User: The target is a HigA family addiction module antidote from Novispirillum itersonii, possibly just one domain of it.

Its sequence is: MTDAIDLPPPAPEHPGTVLRMEYLDPMGLSGNALAMALRVPPPRISELLRGRRGVTADTALRLGRYFGTGPELWMALQAAYDLHQVAPAVKAGITAEVPSAFGDDKATRKAHAKAIRRRLAAFTDAL

The starting minibinder is: MTDEEIVNMAVEIVKEYLDDDDYEEKEEIADILRKIIEKTKKYNGMVSNYHLYAIIVSIIYGV

The predicted pose of the binder on its target:
């Protein structure tokens, strides 16, 4: 009765986890070696890897250059993480106190979801 | 990280733009995500699930 359905769904990963698991570990590259390569203080990388520091635009540019990914990937990972770290009660409070300039209707939200679906489908077709 | 964990994390991001009872749309998006994972691994069996997750997130944000 109490199995995988009782577990909360996985939350978006911290960008530091992606950096460690996809890039550093497979290359055998230490955080210190990366910091030296990026020309940044070692704590910037070590705290990022521990999830205690976010990716700034400066760090995203350096990572994007070094790994050839471009900076936008790192900023997108950070944005996804940050938005999901906001408690639902806090999000509800913001919605209650900040008006929508153009009306907050269902059609507008569905247009955003449809655009996302189209991008995902286009990527699938290009594979 | 498992393939379904990637799908579920990506759907969590997209939920910001869906109503709670949009079960059909959520499942359609989940199915597209499963196809992305399947096809990518078929052509590049060495791609890690963390790399796939990063790609999917970047597509969702249009980057």
């Amino acid at each position: 009765m109490t199995d995988a359905i009782d577990l909360p769904p996985p939350a978006p990963e911290h960008p530091g986890t992606v950096l460690r698991m996809e890039y550093l570990d497979p290359m055998g590259l230490s955080g210190n070696a990366l910091a030296m390569a990026l020309r940044v203080p070692p704590p910037r990388i070590s705290e990022l890897l521990r999830g205690r520091r976010g990716v700034t635009a400066d760090t995203a540019l350096r990572l994007g250059r070094y790994f050839g990914t471009g900076p936008e990937l790192w900023m997108a990972l950070q944005a996804a993480y940050d938005l999901h770290q906001v408690a639902p009660a806090v999000k509800a409070g913001i919605t209650a106190e900040v008006p929508s300039a153009f009306g907050d209707d269902k059609a507008t939200r569905k247009a955003h979801a449809k655009a996302i679906r189209r991008r995902l489908a286009a990527f699938t077709d290009a594979l | 990280m498992t393939d379904e964990e990637i799908v579920n994390m990506a759907v969590e991001i997209v939920k910001e733009y869906l109503d709670d009872d949009d079960y059909e749309e959520k499942e359609e998006i989940a199915d597209i995500l499963r196809k992305i994972i399947e096809k990518t691994k078929k052509y590049n069996g060495m791609v890690s699930n963390y790399h796939l997750y990063a790609i999917i997130v970047s597509i969702i944000y249009g980057v």

What site does the binder cover?

Advisor: Its three helices lie against several parts of the target. Helix 1 runs along the target's proline-rich P9–E13 loop, helix 2 follows the target's C-terminal helix past R117, L120 and F123, and helix 3 spans target E22, L77 and R119. All structures and outcomes here are computed rather than measured, with each effect judged by comparing predicted interfaces.

User: Would swapping the starting design for the E16→L variant improve our binder?

Advisor: Yes, the prediction is an improvement. In helix 1, the glutamate forms a salt bridge with target K91 and a backbone hydrogen bond to target R109. Leucine gives up both and rests against target L83 and K91. Lysine has a long hydrocarbon stem beneath its charge, so a medium-sized nonpolar side chain plausibly suits this spot. This variant becomes the parent sequence, the best design so far and the base for further changes.

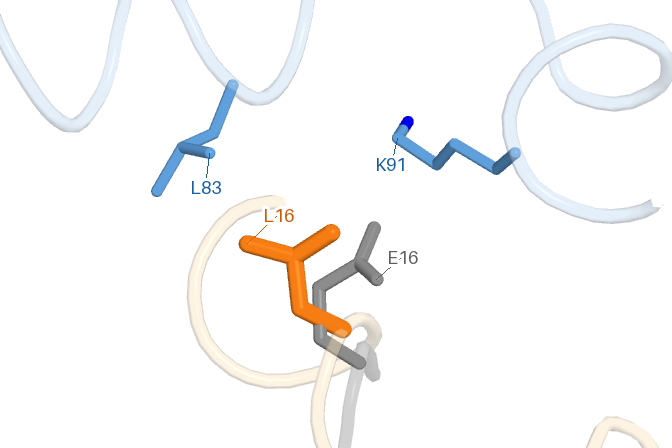
E16→L beside target L83 and K91, with the old side chain gray, the new one orange and target residues blue. Throughout, dashed lines are the polar contacts of just the one model drawn; some don't hold up in repeat predictions, and the text doesn't count them.

User: Does I36→Q make the binder less effective?

Advisor: Yes, far less effective in the prediction. This helix 2 isoleucine nestles against target L120, F123 and T124, and with glutamine the binder cannot be placed on the target with confidence. The likely cause is a polar amide in a largely hydrophobic patch, where it would shed water without finding good hydrogen-bond partners. I36 stays.

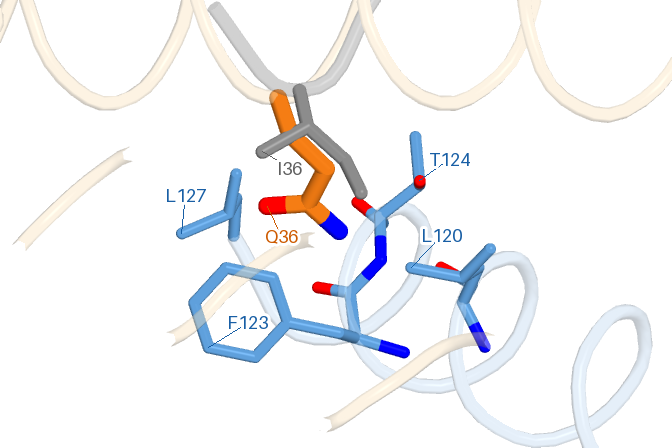
I36→Q overlaid on the earlier design's pose, with target L120, F123, T124 and L127.

User: Tighter or looser binding after Y43→K?

Advisor: Tighter, as modelled. Neither residue at this position, late in helix 2, keeps a steady hold on the target. Elsewhere, binder Y50 and Y53 regain contacts with target E13 and P12, respectively, that lapse with E16→L. Any benefit seems indirect, and the contacts don't reveal its cause. K43 joins L16 in the parent sequence.

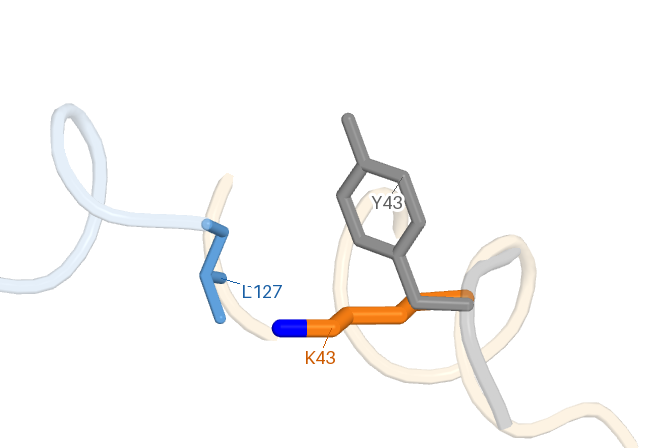
Y43→K, shown with target L127.

User: Is the D19→E variant likely to gain or lose affinity?

Advisor: Likely neither; predicted affinity holds. In the loop after helix 1, aspartate forms salt bridges with target K106 and R109. Glutamate, one carbon longer, keeps the bridge to R109 and simply leans on K106. Preserving the negative charge may be enough here. The parent sequence keeps D19.

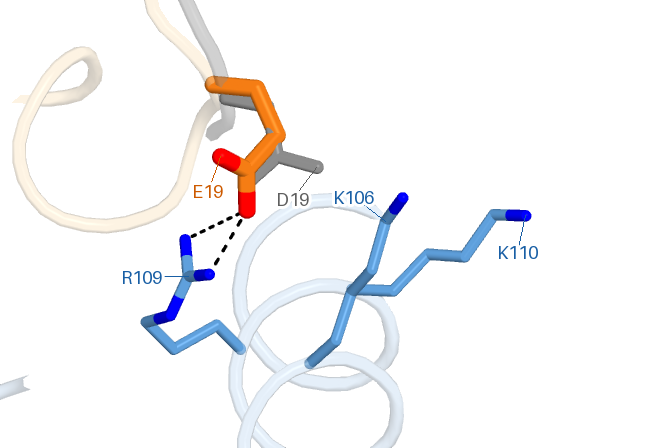
D19→E with target K106, R109 and K110.

User: With K43 in place, would adopting I36→Q improve the binder?

Advisor: No, it is a large predicted setback. Isoleucine's fit against target L120, F123 and T124 again gives way to an uncertain placement of the binder. K43 does not compensate, and the change is dropped.

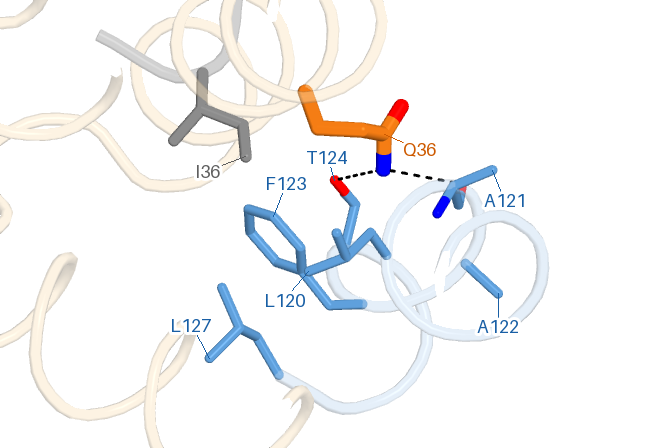
I36→Q with target L120 through T124 and L127.

User: Does L16→W render the binder less effective?

Advisor: Yes, it is computed to be much less effective. Leucine touches target L83 and K91, whereas tryptophan touches only K91, and nearby binder E12 loses its packing against target H84. Leucine outperforms both glutamate and tryptophan, which suggests that size and shape matter here along with nonpolar character. L16 stays.

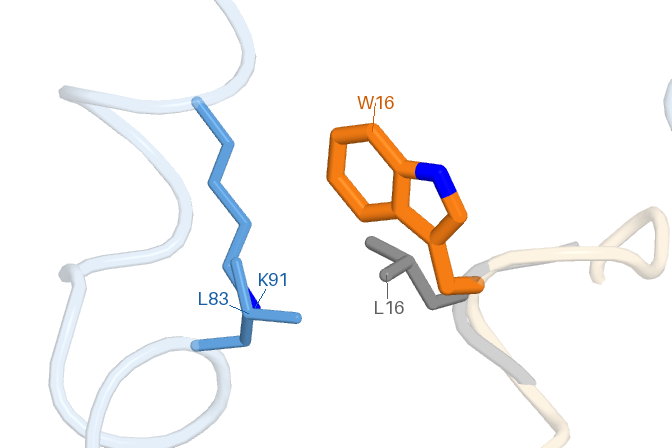
L16→W beside target L83 and K91.

User: Is binding tighter or looser after I32→V?

Advisor: Tighter, by prediction. In helix 2, isoleucine reaches target R117, L120 and A121, while the smaller valine meets only L120. Binder V14 now contacts target I116 and binder E25 settles against target R117, though binder L16 leaves target L83. Removing one carbon may let the helices seat more comfortably, so a residue can touch less while the design improves. V32 enters the parent sequence.

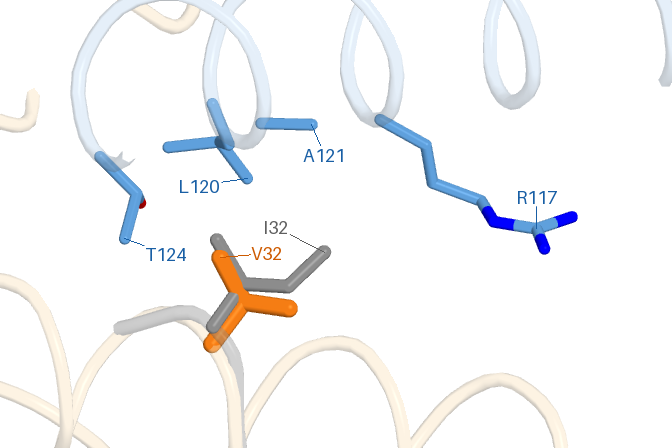
I32→V with target R117, L120, A121 and T124.

User: Assess whether N44→I is likely to gain or lose affinity.

Advisor: It is expected to lose a great deal. At the end of helix 2, neither side chain has a consistent target contact. Binder Y61 loses its hydrogen bond to the backbone of target A80, while binder K43, A54 and Y61 pick up target L127, L77 and L83, respectively. Those shifts don't clearly explain the loss. Asparagine can adopt backbone shapes at helix ends that isoleucine resists, so the binder's own fold may suffer. N44 stays.

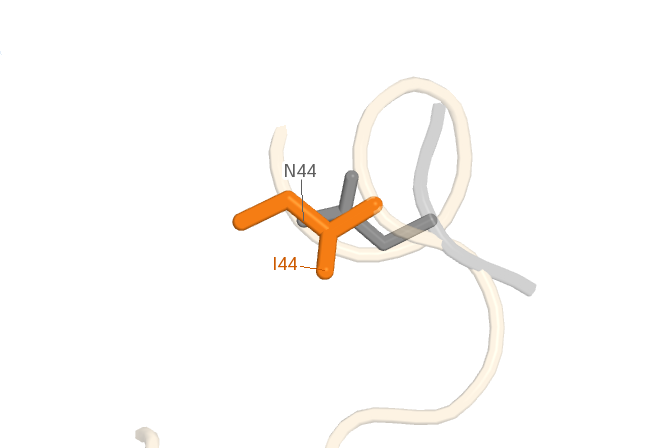
N44→I, with no target residue near enough to be drawn.

User: Would the Y53→F variant improve on the parent sequence?

Advisor: No, the prediction is a major setback. This helix 3 tyrosine lies among target P12, E13, V18 and L77 and hydrogen-bonds to the E13 backbone. Phenylalanine lacks only the hydroxyl, yet retains just P12. Binder M9 also loses target P12 and E13, and binder I13 loses target P12, although binder A54 gains target L73 and L77. The hydroxyl probably anchors the ring and helps hold the target loop against helix 1. Y53 is retained.

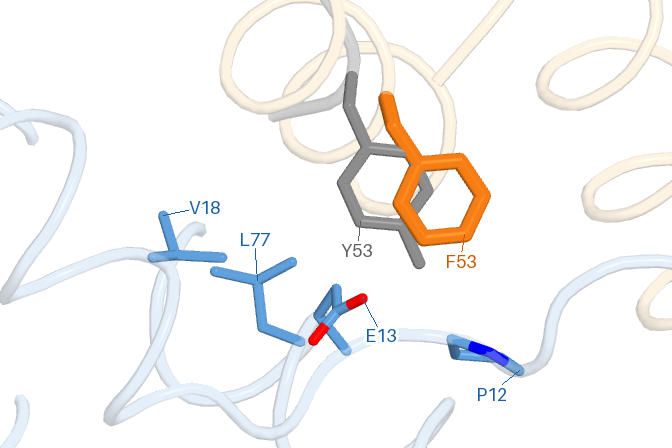
Y53→F with target P12, E13, V18 and L77.

User: Alongside V32, does I36→Q make the binder less effective?

Advisor: Yes, far less effective as modelled. Where isoleucine sits against target L120, F123 and T124, glutamine again leaves no reliable arrangement of the complex. The same result in three backgrounds points to a need for hydrophobic packing here, and I36 remains.

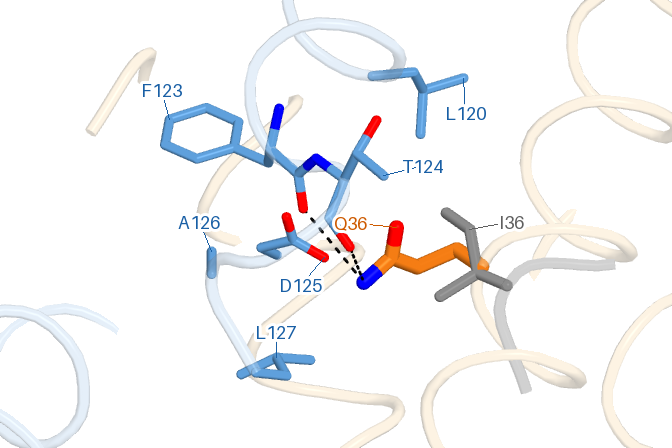
I36→Q with target L120 and F123 through L127.

User: Tighter or looser after N8→A?

Advisor: Much looser, in the prediction. The helix 1 asparagine touches target P10, while alanine meets target A4 and P9 instead. Binder M9, L16 and E25 lose packing against target E13, K91 and R117, respectively. Binder L18 gains target A113 and binder D22 forms a salt bridge with target K110, without making up the difference. Such scattered effects suggest that the interface shifts. N8 stays.

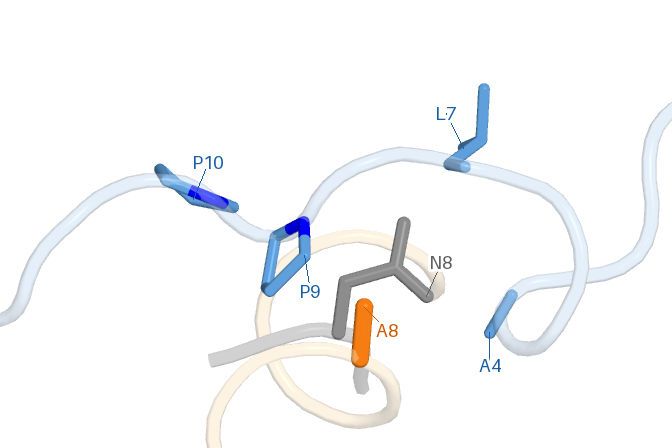
N8→A with target A4, L7, P9 and P10.

User: Should we expect V63→N to gain or lose affinity?

Advisor: Expect a large loss. The binder's C-terminal residue touches target E72 either way. Binder Y61 loses its hydrogen bond to the backbone of target A80, and binder E25 its packing against target R117, while contacts appear with target E13, K110 and A113. Valine may help seat the end of helix 3, but the contacts leave the cause open. The parent sequence keeps V63.

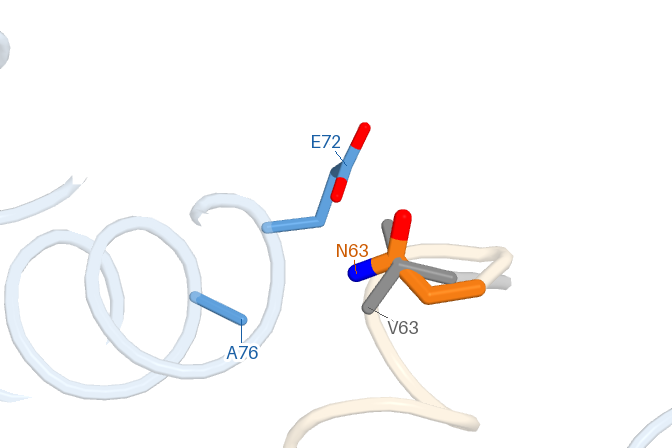
V63→N beside target E72 and A76.

User: Would switching to the I60→L variant be an improvement?

Advisor: No, it is a large computed setback. Both residues keep a backbone hydrogen bond from helix 3 to target R119, but the side chain trades target I116 for L120. Gains elsewhere, including binder L16 against target L83, don't offset this. The two residues are isomers, so isoleucine's branch close to the backbone probably gives the better fit. I60 stays.

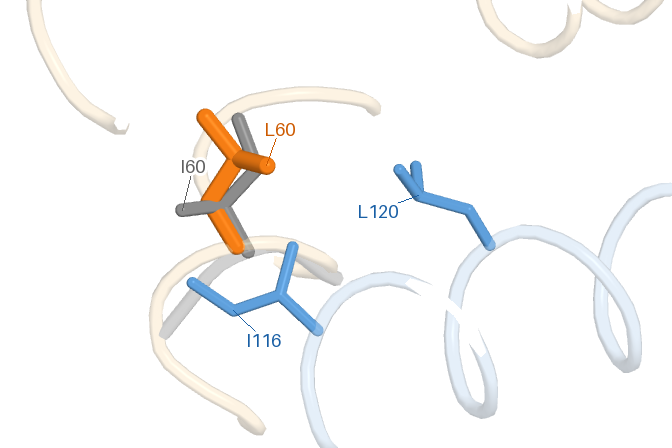
I60→L with target I116 and L120.

User: Does I55→K leave the binder less effective?

Advisor: No, it is predicted to be about equally effective. Both side chains reach from helix 3 to target F123. Lysine's stem can presumably stand in for isoleucine while its charged tip stays in water. Meanwhile, target E13 gains a contact with binder M1 and loses one with binder Y50. With no clear gain, I55 is kept.

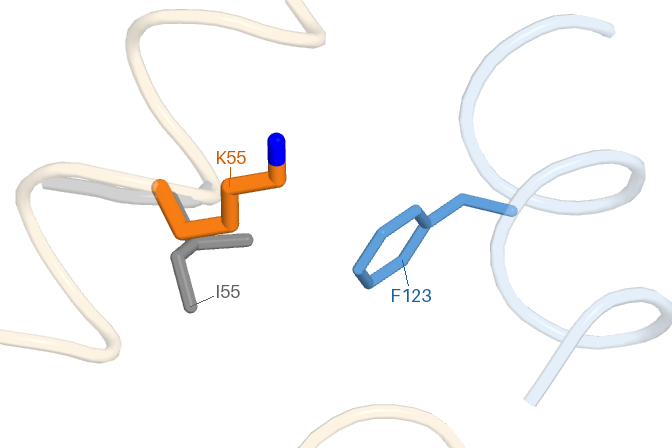
I55→K beside target F123.

User: Is binding tighter or looser with E25→D?

Advisor: Looser, as computed. Early in helix 2, glutamate both lies against target R117 and forms a salt bridge with it. Aspartate keeps the bridge but loses the packing, suggesting that length matters as well as charge. Farther away, binder M9 loses target A11 and binder D19 adds packing against target K106. E25 stays.

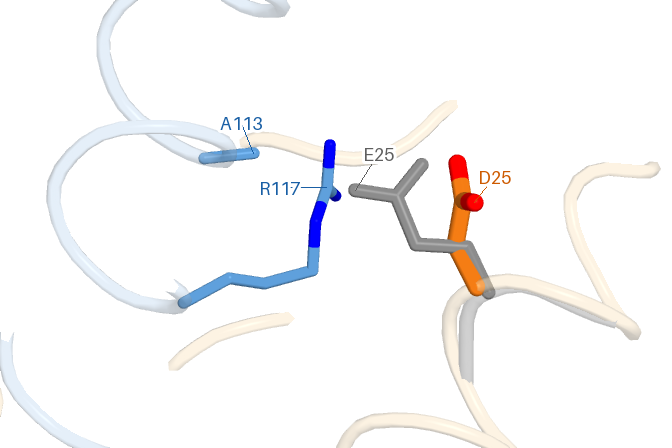
E25→D with target A113 and R117.

User: Is the E28→R variant likely to gain or lose affinity?

Advisor: It is predicted to lose affinity. This helix 2 glutamate only grazes target R117. Arginine makes fuller contact but brings two positive charges together, and that repulsion likely outweighs new contacts elsewhere with target L83, K106 and A113. E28 is retained.

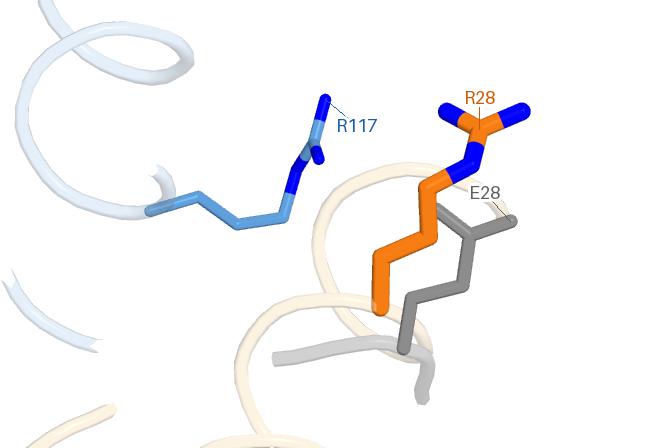
E28→R beside target R117.

User: Would replacing the parent sequence with the I59→T variant help?

Advisor: No, the prediction is a setback. At this helix 3 position, threonine keeps isoleucine's backbone hydrogen bond to target R119 and its contacts with target R119, L120 and F123. Elsewhere, binder E12 gains target P12 and binder E25 loses packing against target R117. A smaller, more polar side chain probably covers the same hydrophobic surface less well. I59 stays.

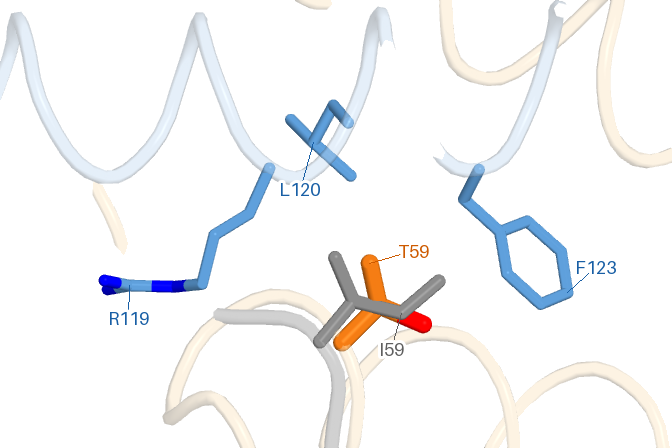
I59→T with target R119, L120 and F123.

User: Which design is best overall?

Advisor: The one carrying E16→L, Y43→K and I32→V. It is predicted to be far better than the start, with a confidently modelled interface.

Its sequence is: MTDEEIVNMAVEIVKLYLDDDDYEEKEEIADVLRKIIEKTKKKNGMVSNYHLYAIIVSIIYGV

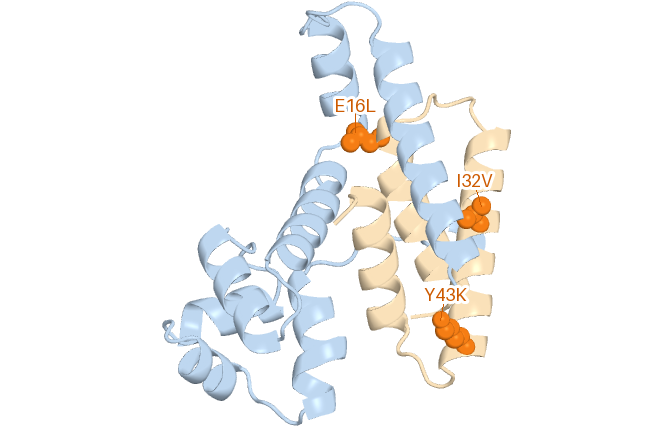
The whole final complex, with the target pale blue, the binder pale orange and the side chains from E16→L, I32→V and Y43→K as orange spheres.

User: What does this target want from a binder?

Advisor: The predictions favor well-fitted hydrophobic side chains along the target's C-terminal helix: binder I36 and I59 against target L120 and F123, binder I60 against target I116, and a compact valine at binder position 32. At the target's N-terminal loop, they favor binder Y53 with its hydroxyl, along with binder N8, M9 and I13. Beside target K91, leucine is preferred at binder position 16.

The target's basic residues pair well with acidic partners: either aspartate or glutamate at binder position 19, and glutamate at 25 and 28, near target R117. Lysine is tolerated at binder position 55 and favored at 43, for unclear reasons.

In the binder, the predictions argue against polar replacements at 36, 59 and 63, a bulky ring at 16, positive charge at 28, alanine at 8 and isoleucine at 44. They also warn against assuming that similar residues are interchangeable, since E25→D fares worse, and Y53→F and I60→L far worse.